Side-chain changes in a minibinder against flagellar protein FliT

The target was the flagellar protein FliT from Gammaproteobacteria.

Target sequence: MRLVTEYNAVASINGLGQSLLNYAGQAQWERLYAQQPIYLSAIEQLSKQCATVKLTAQQQSELDDLLAQTQTINHQLLLLSQSHLSQLARGLCHQRQYLKLEAAYGN

Starting binder sequence: MSEEEKEKEKEKDKEYAEILDELIEVVKGYKKKAKEMTDEINEVEEQSDDSAKARKMKIDLALFSVQGPKKQLQLIQEFIKVEKR

Backbone model:
Amino acid sequence: MRLVTEYNAVASINGLGQSLLNYAGQAQWERLYAQQPIYLSAIEQLSKQCATVKLTAQQQSELDDLLAQTQTINHQLLLLSQSHLSQLARGLCHQRQYLKLEAAYGN
Amino acid sequence: MSEEEKEKEKEKDKEYAEILDELIEVVKGYKKKAKEMTDEINEVEEQSDDSAKARKMKIDLALFSVQGPKKQLQLIQEFIKVEKR
Repeated sequence: MRLVTEYNAVASINGLGQSLLNYAGQAQWERLYAQQPIYLSAIEQLSKQCATVKLTAQQQSELDDLLAQTQTINHQLLLLSQSHLSQLARGLCHQRQYLKLEAAYGN
Repeated sequence: MSEEEKEKEKEKDKEYAEILDELIEVVKGYKKKAKEMTDEINEVEEQSDDSAKARKMKIDLALFSVQGPKKQLQLIQEFIKVEKR
């Protein structure tokens, strides 16, 4: 684990975000629910501390790239979560139609 | 299926629809606010030499962008709770 600088903090944040993407891709939603607060807390800590840290132009450019990656990860999580909910909704509707047909045919 | 069970299933379908509608509104709100924050950052970078302000705003945008997936996961849990009833 790297020590706290803004650069190292955002790199660590991206690692946490990538783990969340892996959990979503593997349908490990319980693990995702457990780790998401850690991810959010790391970003909150960065937000509280960033205004007091002076960075070189090179460090600022690298930080901007890492922040863009974080936004991409968050967008991908949004899409995977939306896809997951849509699949659940379709499955439930199909199951209900099946149960209605069974009742209609005299079981 | 009894009439009571049919009415219970209608209530669940209504709750599913309400949860899906809320999800759509959450995504729309997230996209709108994220665009507004991005536009504001671009204005600060073009009109100011205050790089620390722009940096703080970019970090705040990252913090905001986590809220969308968080809310979606909460709505998924609500959806599952309705299914189990």

Every structure and outcome here came from computational prediction, and none from an experiment.

The first candidate, I59W, left predicted binding essentially unchanged. Ile59, in the binder's second helix, lay against target Leu46, Ser47, Cys50 and Leu67. Tryptophan occupied much the same patch, trading Cys50 for Leu66. This largely nonpolar site seemed to accept a bigger hydrophobic side chain without rewarding it, and the starting design remained the current lead.

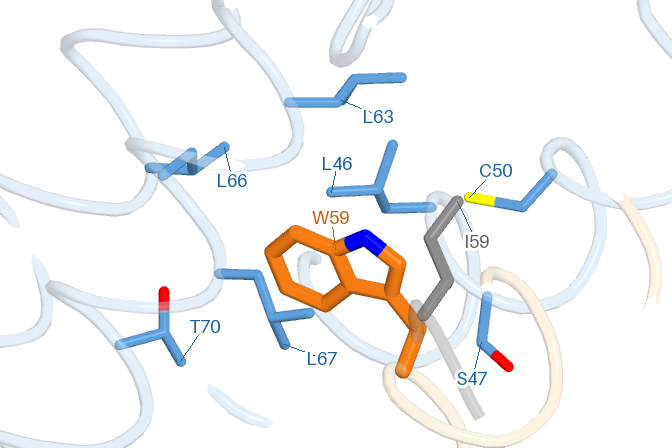
I59W amid target Leu46, Ser47, Cys50, Leu66 and Leu67, with the old side chain gray, the new one orange and target residues blue. Each close-up shows one of several predicted models, with close polar atoms joined by dashes; the text goes by what most predictions agree on, which may be fewer bonds.

With L73N/I80E, both in the second helix, predicted binding improved. Leu73 had rested against target Trp29, Leu32 and Tyr33; asparagine kept Tyr33 and formed hydrogen bonds to Gln36 and Ser81. Ile80 had only grazed target Leu88, whereas glutamate leaned on it and hydrogen-bonded to Tyr33 and His84, despite the nearby negative charge of target Glu30. The new polar contacts may explain the gain, though neither change could be credited alone. The pair was carried forward.

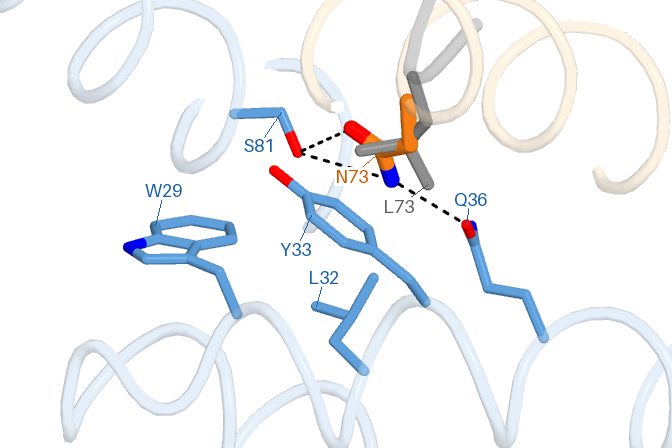
L73N beside target Trp29, Leu32, Tyr33, Gln36 and Ser81.

The N73Q/F79G candidate was predicted to bind far worse. It could not be placed reliably on the target, so its contacts were unknown. In the current lead, Phe79 of the second helix covered target Leu88, Ala89, Leu92 and Cys93. Glycine removed that ring and tends to weaken helices, while glutamine lengthened the side chain that had reached target Gln36 and Ser81. Either could have done the damage, and neither was kept.

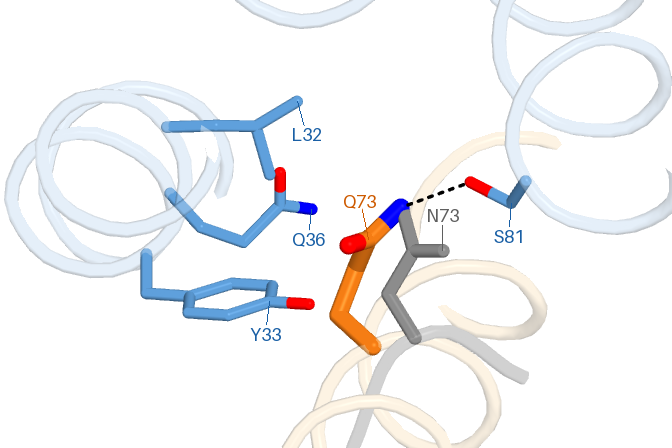
N73Q with target Leu32, Tyr33, Gln36 and Ser81.

K70D/E80I reduced predicted binding and was set aside. Lys70 in the second helix had stretched across target Gln36, Pro37 and Leu40, but the shorter aspartate reached only Gln36. Isoleucine at binder position 80 stayed against target Leu88 without the hydrogen bonds to Tyr33 and His84. Both positions gave up contacts, so this comparison could not divide the cost between them.

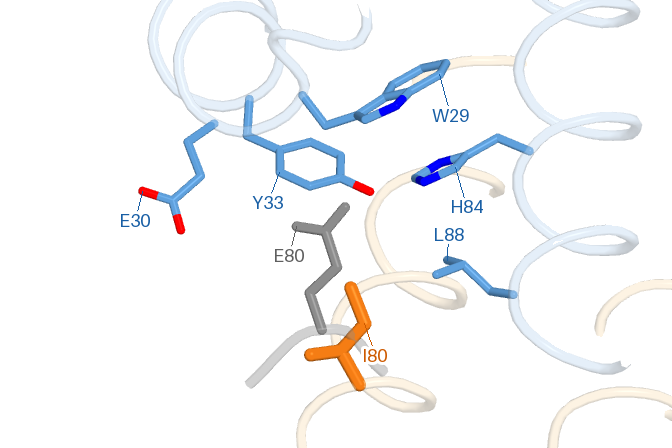
E80I near target Glu30, Tyr33, His84 and Leu88.

The single change N73S was predicted to be harmful. Serine still touched target Tyr33 but lost asparagine's hydrogen bonds to Gln36 and Ser81. Polarity alone was apparently insufficient: an amide offers separate donor and acceptor groups and reaches farther than a serine hydroxyl. The current lead kept Asn73.

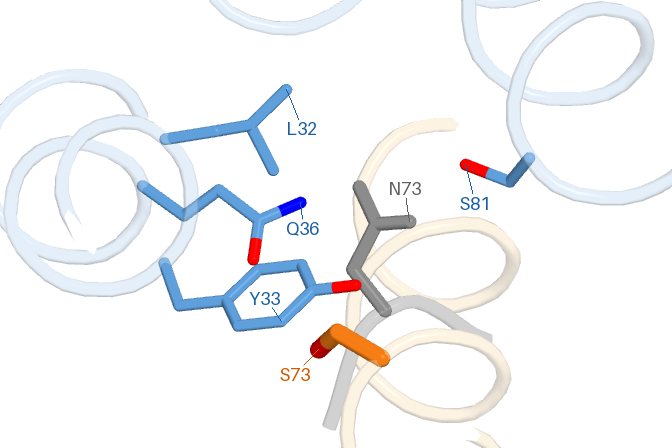
N73S among target Leu32, Tyr33, Gln36 and Ser81.

R55M, near the start of the second helix, was predicted to be harmless. Arginine had lain along target Leu55, Gln60 and Leu63 and hydrogen-bonded to Gln60. Methionine lost that bond and the Leu55 contact but stayed against Gln60 and Leu63, while binder Lys58 gained a salt bridge to target Asp64. A long uncharged chain seemed an adequate substitute, but it offered no advantage and was not adopted.

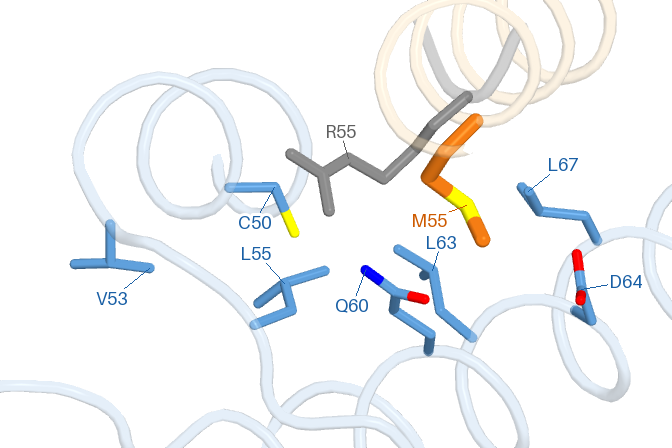
R55M alongside target Val53, Leu55, Gln60, Leu63 and Asp64.

Predicted binding fell sharply with K58A, and no dependable arrangement of the complex emerged. In the current lead, this second-helix lysine only brushed target Asp64 and Leu67, so its contacts did not explain so large a loss. Its salt bridge to Asp64 in some other variants suggested a role for positive charge there. Lys58 stayed.

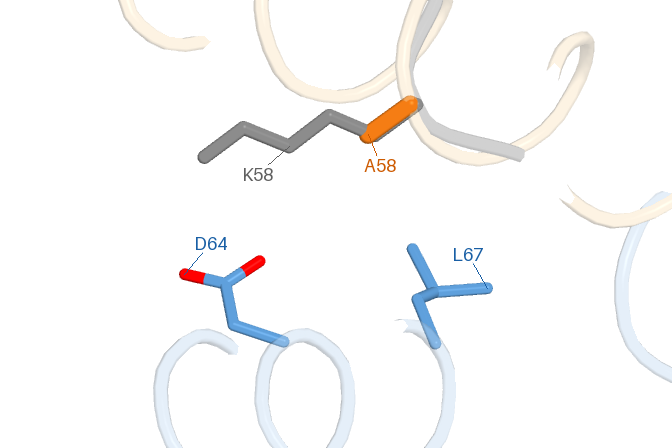
K58A opposite target Asp64 and Leu67.

The modelled interface improved with V66A, in the middle of the second helix. Valine had contacted target Tyr39, Leu40 and Asn74, and alanine retained Tyr39 and Leu40. Among other shifts, binder Ala52 met target Thr52 and binder Arg55 formed a salt bridge with target Glu6. Alanine is smaller and favors helices more than valine does, which may have let this helix settle better. This candidate became the current lead.

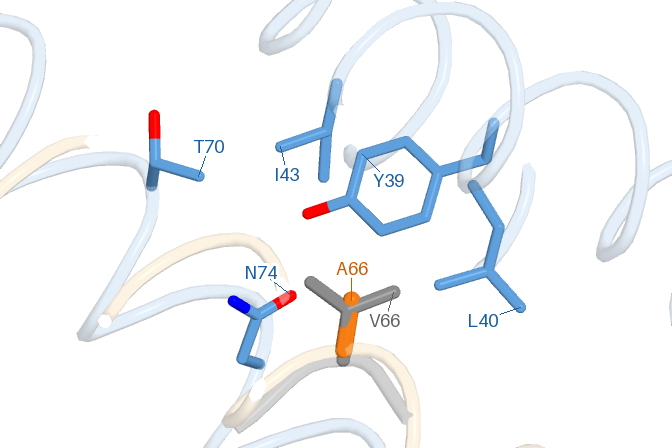
V66A facing target Tyr39, Leu40, Ile43, Thr70 and Asn74.

G68T, also in the second helix, was predicted to be helpful and was carried forward. Glycine and threonine alike made only marginal contact with target Leu78, so local contacts offered no explanation. A distant hydrogen bond appeared between binder Asp13 and target His94. Replacing a flexible glycine may have steadied the helix.

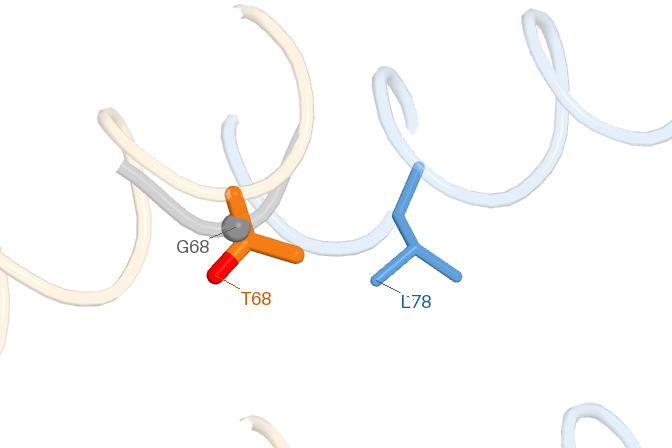
G68T near target Leu78.

D49S made no appreciable difference to predicted binding. Asp49, in the loop between the binder's helices, had just skimmed target Lys54, and serine found no consistent partner. This position seemed to contribute little, and the current lead was retained.

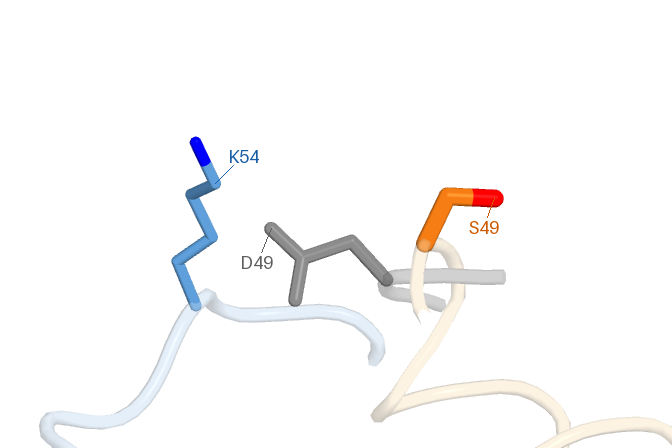
D49S near target Lys54.

The I76T candidate was predicted to bind about as well as the current lead, which it did not replace. Ile76 in the second helix sat against target Ser81 and Leu85, whereas threonine made only glancing contacts with Tyr33, His84, Leu85 and Leu88. Close packing by this side chain was apparently dispensable.

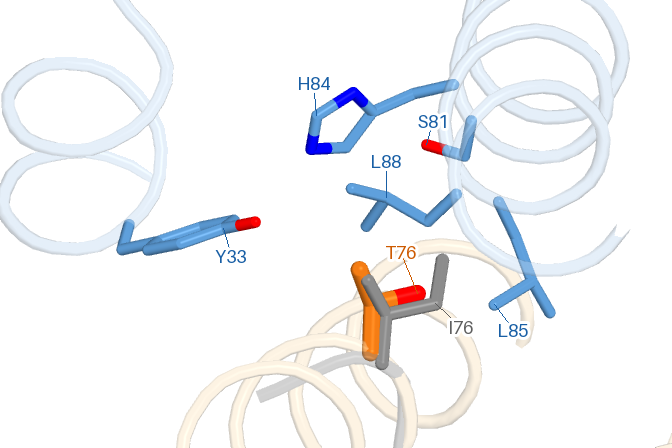
I76T amid target Tyr33, Ser81, His84, Leu85 and Leu88.

Predicted binding was unchanged by D21A, in the first helix. Neither aspartate nor alanine had a lasting contact with the target in this comparison, which fitted the neutral result. The binder kept Asp21.

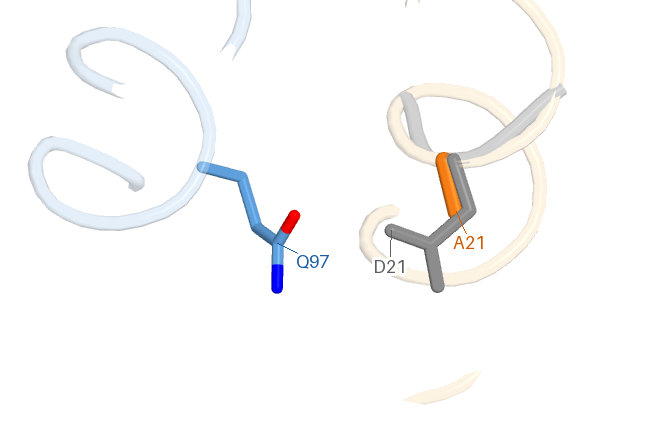
D21A with target Gln97.

P69G improved the modelled interface. Proline had pressed against target Leu77 and Leu78, while glycine scarcely reached Gln36 and Leu78. Elsewhere some first-helix contacts disappeared, but binder Asp21 gained a salt bridge to target Lys100, and binder Gln72 and Glu80 gained hydrogen bonds to target Gln82 and Tyr33, respectively. Proline lacks the backbone amide hydrogen that a regular helix needs, so removing it may have relieved a distortion in the second helix. The change joined the current lead.

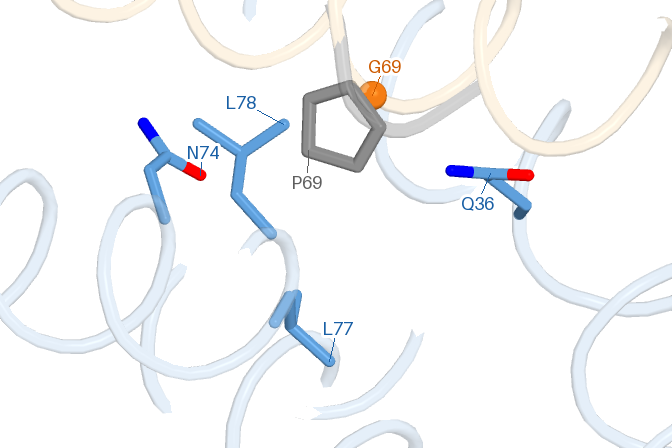
P69G beside target Gln36, Asn74, Leu77 and Leu78.

A62L was predicted to be neutral. Both residues at this second-helix position made a backbone hydrogen bond to target Asn74, and leucine added contacts with Ile43, Thr70 and Gln71. There was evidently room for a larger side chain, but more contact did not bring better predicted binding, and alanine remained.

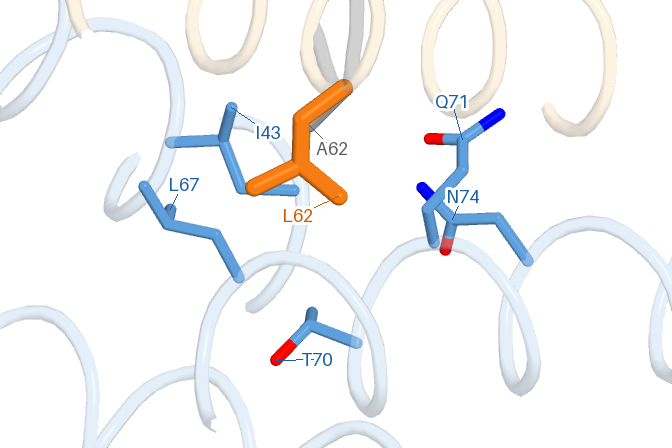
A62L against target Ile43, Leu67, Thr70, Gln71 and Asn74.

With Y30V/I76L, the modelled interface deteriorated. Tyr30 in the binder's first helix had reached target Leu78, whereas valine had no stable partner. Leucine at binder position 76 kept target Leu85 and exchanged Ser81 for His84. The earlier tolerance of threonine at 76 made the lost tyrosine the likelier cause, although a poor fit of leucine could not be excluded. Both changes were dropped.

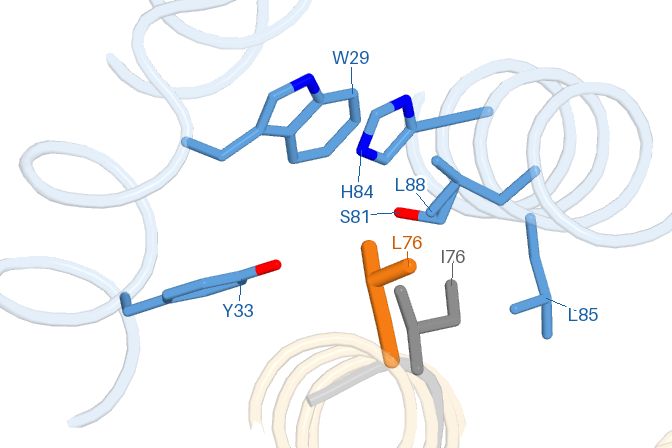
I76L among target Tyr33, Ser81, His84, Leu85 and Leu88.

E80Q left predicted binding about where it was, so Glu80 stayed. Glutamine preserved the contact with target Leu88, lost the hydrogen bonds to Tyr33 and His84, and removed a negative charge from the neighborhood of target Glu30. The lost bonds and the relieved repulsion may have offset each other.

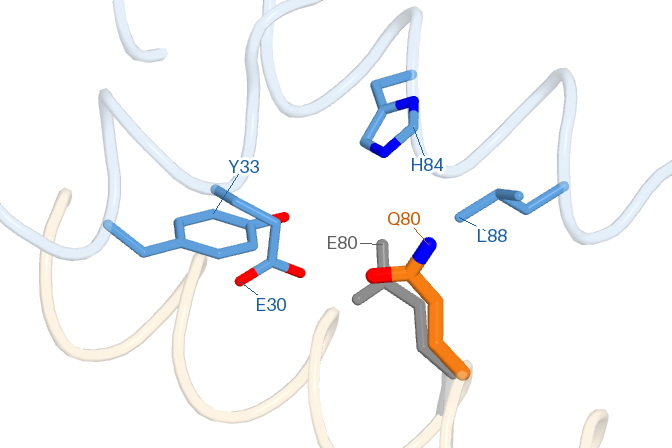
E80Q beside target Glu30, Tyr33, His84 and Leu88.

The G69S candidate was predicted to bind neither better nor worse, and it was not carried forward. Where glycine had made only faint contacts, serine hydrogen-bonded to target Gln36 and rested on Leu78. The similar showing of these small residues suggested that the earlier gain came from losing proline more than from any special property of glycine.

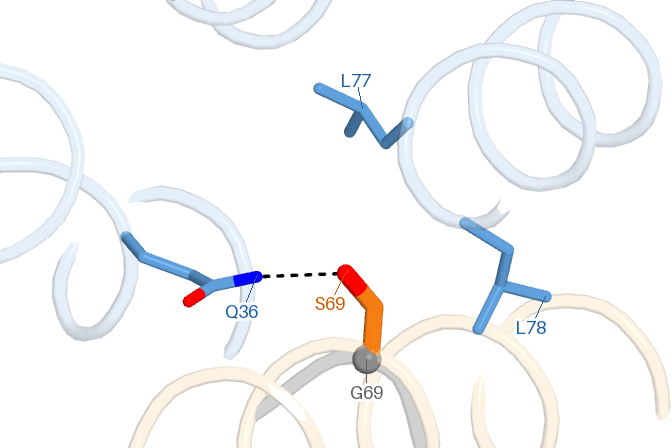
G69S with target Gln36, Leu77 and Leu78.

E80V had little effect on predicted binding and was not adopted. Valine hardly reached target Leu88 and could not hydrogen-bond to Tyr33 or His84, but it also escaped repulsion from Glu30. With glutamine and valine both tolerated at binder position 80, suspicion for the K70D/E80I loss shifted toward K70D, though that change was never tested alone.

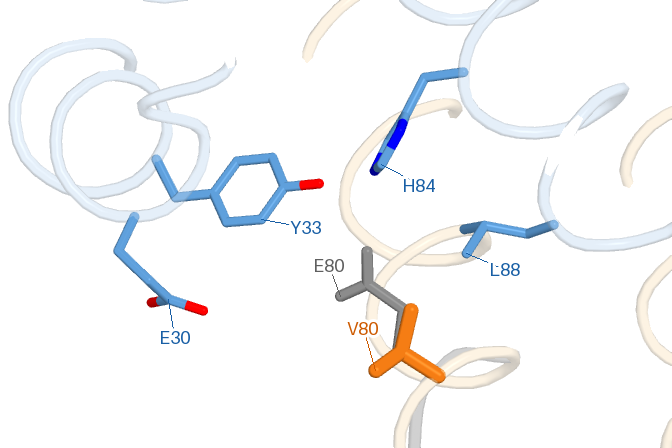
E80V near target Glu30, Tyr33, His84 and Leu88.

The best design overall carried V66A/G68T/P69G/L73N/I80E. It was predicted to bind far better than the starting design, and its interface was modelled with confidence.

Final binder sequence: MSEEEKEKEKEKDKEYAEILDELIEVVKGYKKKAKEMTDEINEVEEQSDDSAKARKMKIDLALFSAQTGKKQNQLIQEFEKVEKR

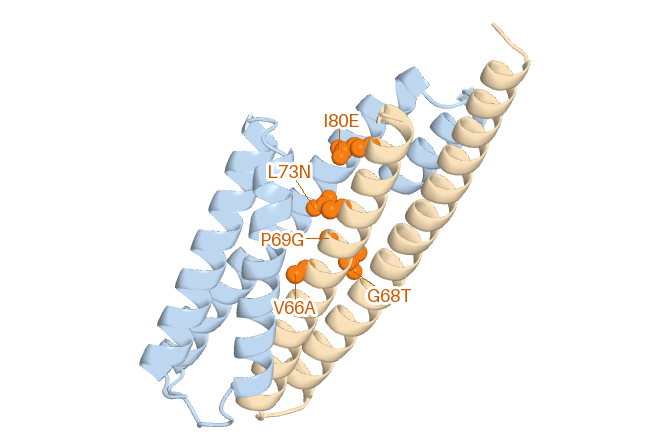
The whole final complex, with the target pale blue, the binder pale orange and the side chains that differ from the start as orange spheres.

Taken together, the predictions favored a binder whose second helix carried most of the interface. Near its start, they favored lysine at 58, facing target Asp64, and accepted isoleucine or tryptophan at 59 and a long arginine or methionine at 55. In its middle, they preferred alanine to valine at 66, threonine to glycine at 68, and glycine or serine in place of proline at 69. Farther along, they favored asparagine at 73, linking target Gln36 and Ser81.

Less directly, the paired changes supported keeping binder Phe79 on the hydrophobic patch around target Leu88 and Leu92, binder Tyr30 against target Leu78, and binder Lys70 along target Leu40. Binder positions 21, 49, 62, 76 and 80 tolerated the single changes tried. The predictions argued against trimming Lys58 to alanine or Asn73 to serine, and against the pairs N73Q/F79G, K70D/E80I and Y30V/I76L, while extra bulk at 59 or 62 brought no predicted benefit.